A glutamate projects from a helix of the dynein light chain of Schistosomatidae, offering a negative charge beside the edge of a β-strand. This protein is our target, and the binder is a nanobody modelled against that helix and strand. Every structure and binding outcome here is a computed prediction, not a measurement.

The target sequence: MSFGKAVVKNADMEPVMQEDAVQIAAVAREKYEVDKDIATYIKQHFDRKYGRTWHCIVGKQYGSDVSHEERSFIYFFLGDRAILLYKSG

The starting nanobody: QVQLVESGGGMVQPGGSLRLSCAASGFTFSDYYMSWVRRAPGKGPEWVSTIGRGGLLLYYADSVKGRFTISRDNAKNTLYLQMNSLKPEDTALYYCARQSLGGDSFFDFDHWGQGTQVTVSS

Predicted structure:
């Protein structure tokens, strides 16, 4: 898609799930311009497919520190957006 | 027979560039994550970079971020590593590695080539 390749910065997640995260993020970025709407779309996809409760943060620059369940964390860049996606709760 | 053949190594001065290639045969290249791994003199293997099956997912070791770019051409069954701003610390034998389909970790390699030597010196 037009946002192209993702650079994964940190992950504790199965490769197939990492692929899904990047693919749904690309769809979300084509569909929405507002970062919150992008994050909601990604989070809702993951909640439906992998069970609750996922959290997603999208932005150009931010710090974060989260606790997450095993095998349920990815932090990646897609174009100019940093995307944090993890399961907690 | 799975074969991975690296090329493009050589001697280069600090700040220089090289482009490594890895020709793959004997398997469906586009089904596999592919990696570059390097071995410096007197050291164990060090993972450098990994690329996902469609070329969309890119992973880099901290030591090479911003300087190296991994890519692949699935039509040509070829993996690439563009290395810019080379440092003496990048001197190593560079291997192309195929990731296992087991799915546990992208550091679990089942095949690799003979390597191509990269030497960065004044």

Residues are numbered sequentially along each chain, not by an antibody scheme, and the glutamate is the target's E19. At the start, it forms a salt bridge with the binder's R53 in CDR2 and a hydrogen bond with Y33 in CDR1. Further along CDR2, the backbone of L56 and L58 pairs with the target strand at A6 and V8, while the binder's L57 and Y59 lie against the helix. Each new design makes substitutions in the best design so far.

What happens with Y33F in CDR1 and L58V in CDR2 together? The design ranks worse than the start and is set aside. Y33 had hydrogen-bonded to target E19, and L58 had rested on target K5 and V7. The variant cannot be placed reliably, so its contacts are unknown. The missing hydroxyl, the shorter side chain at 58, or both could be responsible.

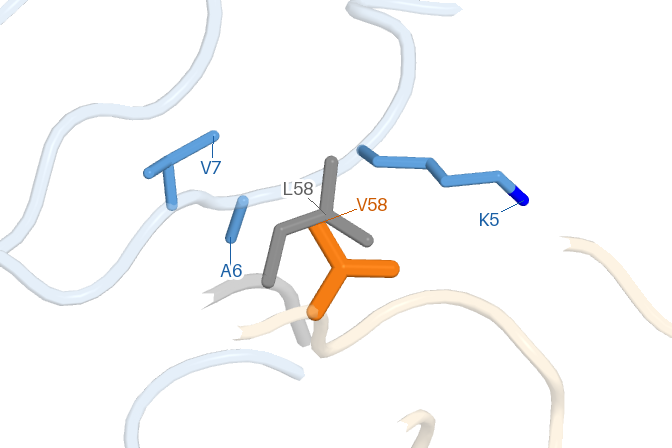
L58V beside target K5, A6 and V7, with the old side chain gray, the new one orange and target residues blue. In every panel, a dashed line is a polar contact in that particular model; the text counts only contacts that most of the models share.

How does G52Q in CDR2 fare? It ranks better and becomes the best design so far. Glycine had no lasting contact, whereas glutamine reaches target E19 and lies against it. The binder's L56 also gains contact with target V22 and Q23, and L57 with target V8, which suggests that the whole loop settles more closely.

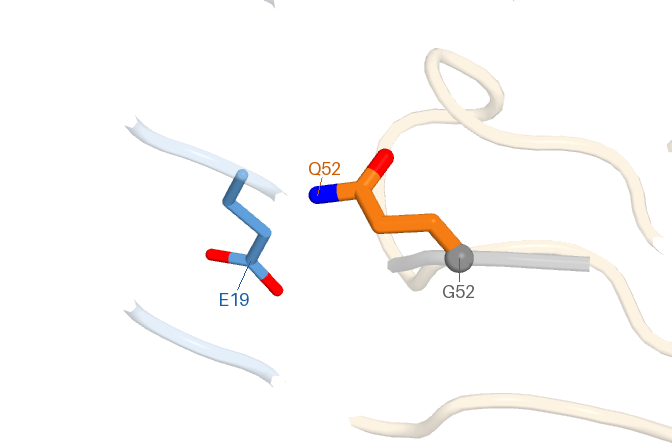
G52Q with target E19.

What does R53H do in the same loop? The result is inferior by the score, so arginine stays. Its salt bridge to target E19 gives way to a glancing contact, probably because histidine is shorter and mostly uncharged at neutral pH.

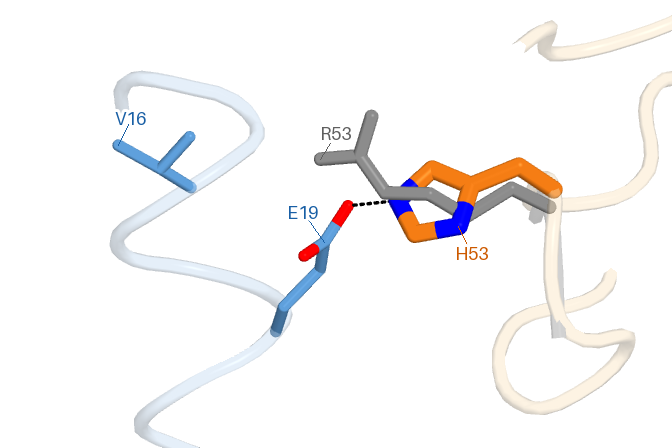
R53H with target V16 and E19.

What about D104H, over in CDR3? This design is superior by the score, and H104 is carried forward with Q52. Aspartate had no consistent partner, but histidine hydrogen-bonds to E14 in a target loop. Removing a negative charge near that glutamate may help as well.

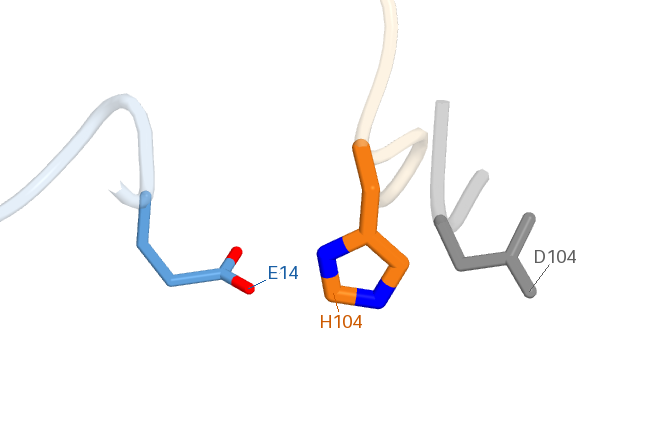
D104H with target E14.

Does S100A in CDR3 make a difference? It ranks about the same and is not kept. Neither serine nor alanine holds a contact with the target, and some added packing between the binder's Y33 and target E19 brings no clear benefit.

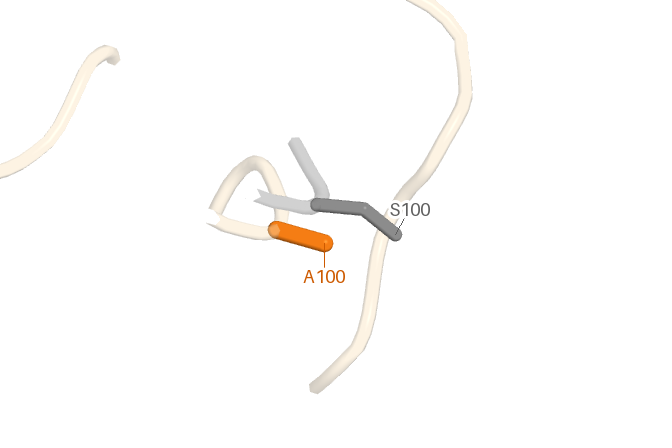
S100A, with no target residue near enough to draw.

How do Y33I and L57F work as a pair? They rank far worse and are dropped. Before the change, Y33 hydrogen-bonds to target E19 and L57 nestles among target V8, Q18, E19 and V22; afterward, no dependable arrangement emerges. Isoleucine cannot supply that hydrogen bond and phenylalanine may crowd the leucine's niche, but their effects cannot be separated.

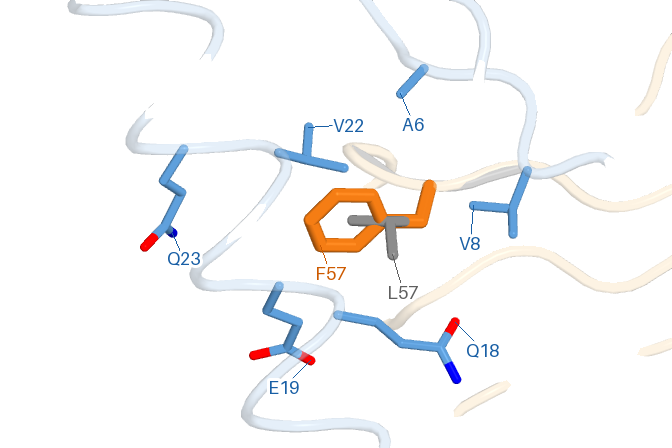
L57F, laid onto the earlier design's pose, among target A6, V8, Q18, E19, V22 and Q23.

And Y33F on its own? It ranks far worse than the best design so far, which keeps its tyrosine. Phenylalanine lies against target E19 without the hydrogen bond, while the binder's H104 gains a backbone hydrogen bond to target R71. The hydroxyl appears to matter in this particular design, though the contacts hardly explain so large a drop.

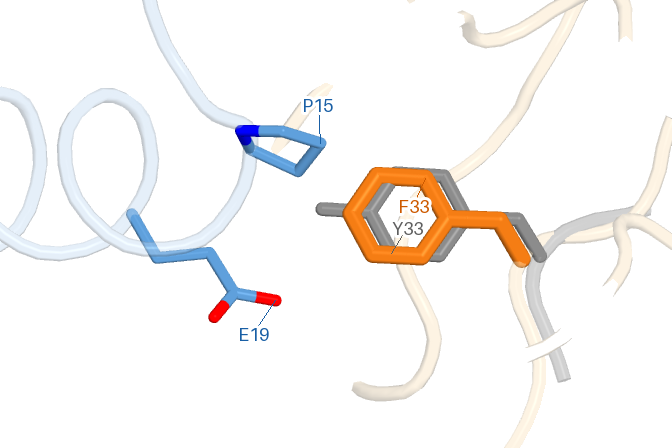
Y33F with target P15 and E19.

What comes of L58I, a swap between isomers? The design is far inferior by the score and is discarded. L58 had touched target K5 and V7 while its backbone bonded to A6 and V8, and the variant has no trustworthy placement. Isoleucine branches closer to the backbone, which may fit poorly where the chains pair.

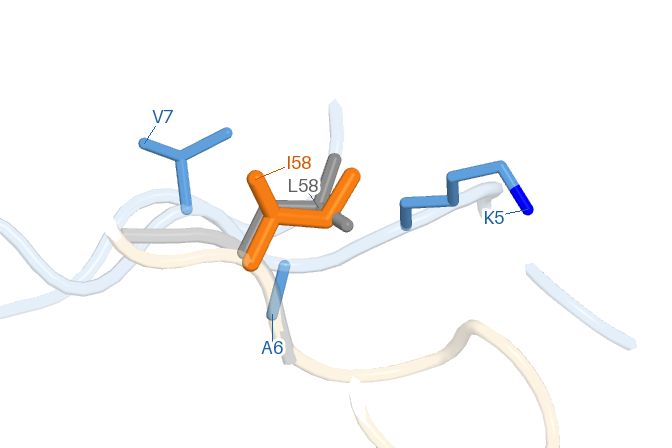
L58I with target K5, A6 and V7.

How does the binder respond to R53I? It ranks far worse, and R53 remains. A hydrophobic side chain cannot replace the salt bridge to target E19, a likely reason that the prediction no longer settles on a complex.

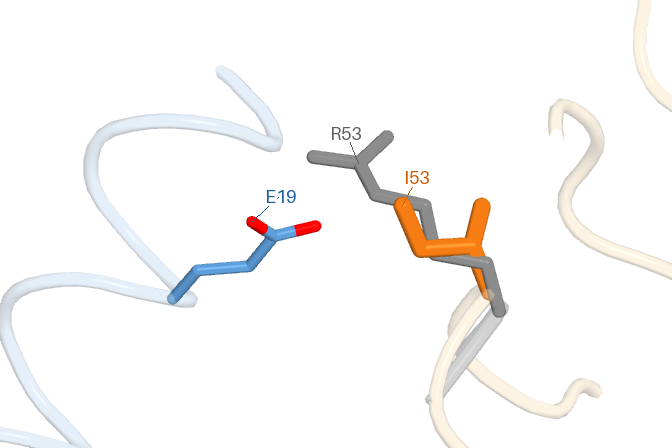
R53I with target E19.

Where does L57R land? It ranks far worse, so leucine is retained. L57 had sat between target strand and helix, touching V8, Q18, E19 and V22, and the variant's position is uncertain. Although target E19 offers an opposite charge, burying arginine beside the valines probably costs too much.

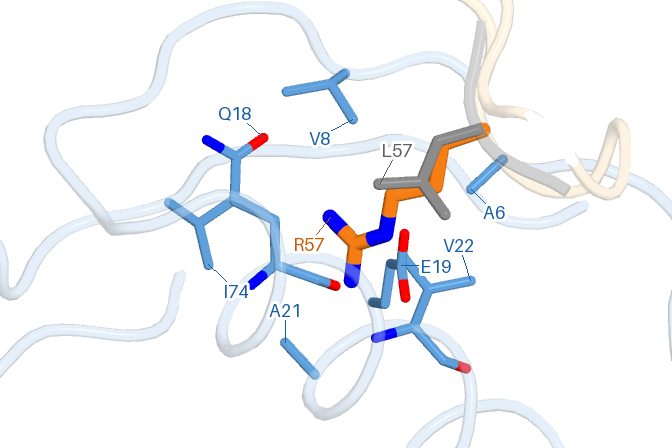
L57R, laid onto the earlier design's pose, among target A6, V8, Q18, E19, A21, V22 and I74.

What is the effect of R53N? The design ranks worse and is left behind. Asparagine only grazes target E19, where arginine had formed a salt bridge. Taken with histidine and isoleucine, this suggests that the position needs reach and positive charge, and that polarity alone is not enough.

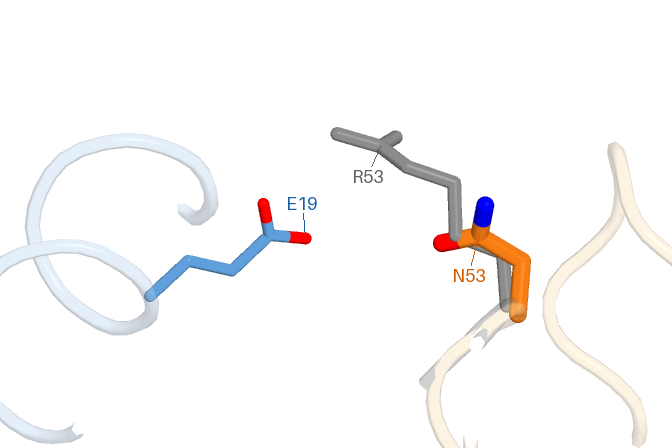
R53N with target E19.

How does L56N in CDR2 compare? By the score it is far inferior, and L56 stays. Leucine had leaned on target V22 and Q23 while its backbone bonded to A6; with asparagine, the binder has no well-defined position. That backbone bond is still chemically possible, so lost hydrophobic packing is a plausible cause.

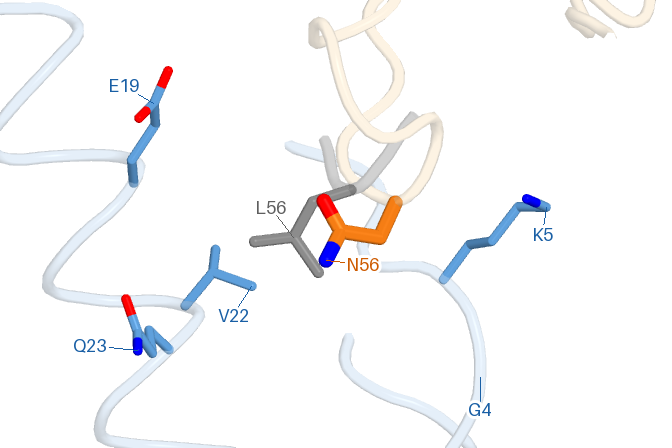
L56N with target G4, K5, E19, V22 and Q23.

What follows from L58T? This design ranks far worse and is not adopted. No reliable interface replaces leucine's contacts along the target strand from K5 to V8. Threonine, like valine and isoleucine, branches at its first side-chain carbon, so the evidence points to a preference for leucine's shape.

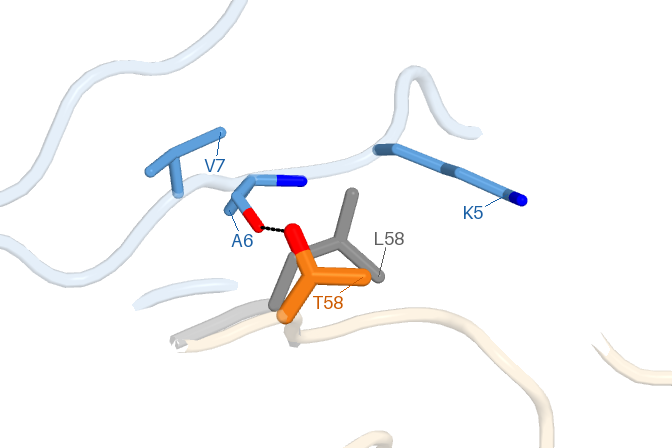
L58T with target K5, A6 and V7.

What about Y59N, one position along? It ranks far worse, and tyrosine is kept. Y59 had covered target V8 and Q18 and hydrogen-bonded to Q18, while the variant cannot be placed with confidence. Asparagine can form hydrogen bonds, but probably lacks the length and flat surface needed here.

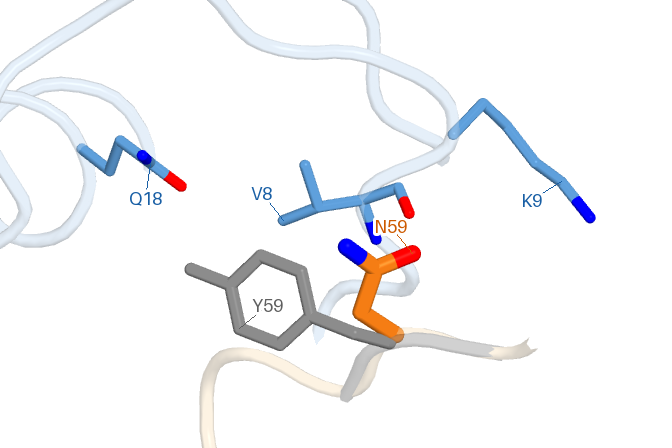
Y59N, laid onto the earlier design's pose, with target V8, K9 and Q18.

What if Q52S accompanies Y59N? The pair is far inferior by the score to the best design so far, and neither is kept. Q52 by now both touches and hydrogen-bonds to target E19, and Y59 engages target V8 and Q18. Shortening both leaves the complex unresolved. Since Y59N alone causes a large drop, serine's share is unknown.

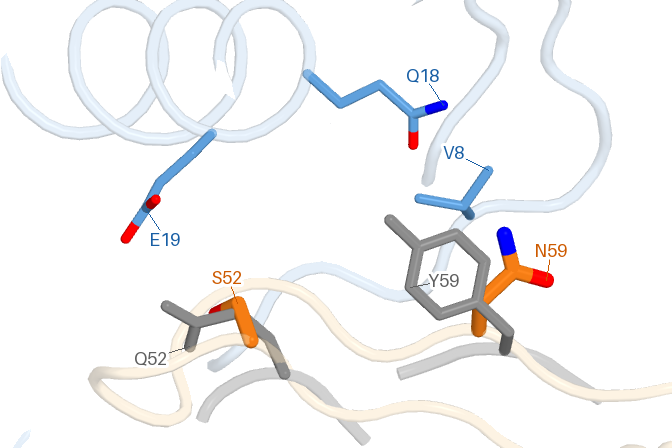
Y59N and Q52S with target V8, Q18 and E19.

How do G103S and F106I in CDR3 fare together? They rank better, and both enter the best design so far. Neither old residue had a stable target contact. Now S103 brushes target P15, I106 still has no steady partner, and the binder's H104 gains a backbone hydrogen bond to target R71. A shift in loop shape could explain the gain, but neither substitution can be credited alone.

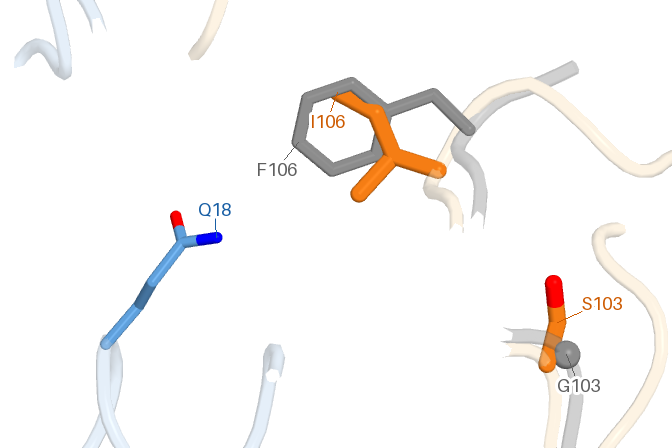
F106I and G103S with target Q18.

What does Y33F do in this background? It is superior by the score and is kept. Tyrosine had both touched and hydrogen-bonded to target E19, and phenylalanine retains only the packing. The same substitution ranked far worse before G103S and F106I, so its effect seems to depend on CDR3, although the contacts do not show how.

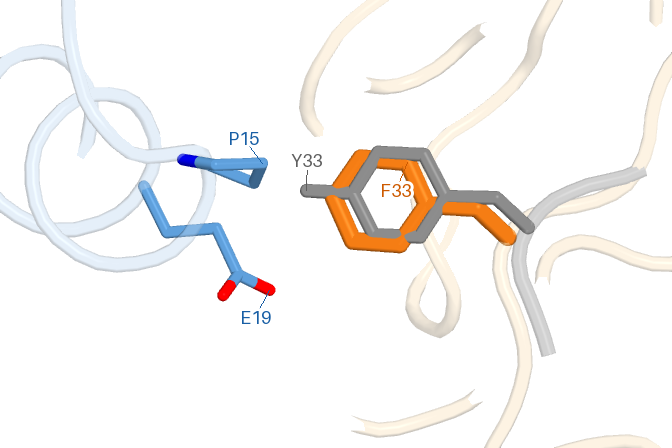
Y33F with target P15 and E19.

That design is the best overall. It carries Y33F, G52Q, G103S, D104H and F106I, ranks far better than the start, and has a confidently predicted interface.

Its sequence: QVQLVESGGGMVQPGGSLRLSCAASGFTFSDYFMSWVRRAPGKGPEWVSTIQRGGLLLYYADSVKGRFTISRDNAKNTLYLQMNSLKPEDTALYYCARQSLGSHSIFDFDHWGQGTQVTVSS

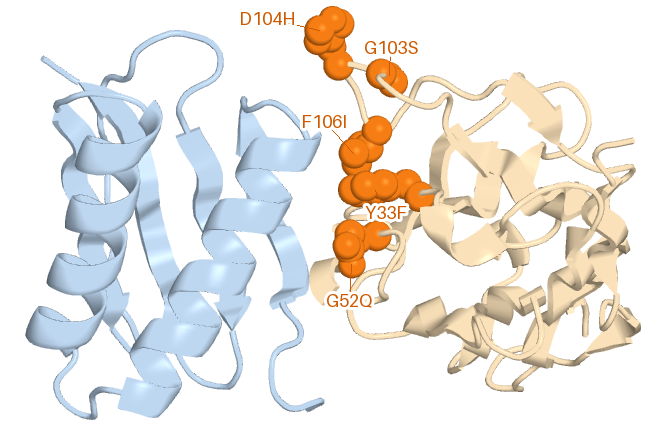
The whole final complex, with the target pale blue, the binder pale orange and side chains that differ from the start as orange spheres.

Against this target, the predictions favor a CDR2 whose backbone pairs with the target strand at A6 and V8 while its side chains cover strand and helix. That means leucine at binder position 56 against target V22 and Q23, leucine at 57 between target V8 and the helix, and leucine at 58 over target V7. Tyrosine at binder position 59 adds a ring against target V8 and a hydrogen bond to Q18.

Around target E19, they favor a long, positive arginine at binder position 53, a hydrogen-bonding glutamine at 52 and an aromatic ring at 33, where phenylalanine is preferred only alongside S103 and I106. In the final model's CDR3, H104 hydrogen-bonds to target E14 and R71, and I106 comes to rest on target P15.

For predicted binding, the things to avoid in the binder are shorter, neutral residues at 53, small polar ones at 56 or 59, a positive charge at 57 and β-branched side chains at 58. Position 33 is best judged together with the CDR3 that accompanies it.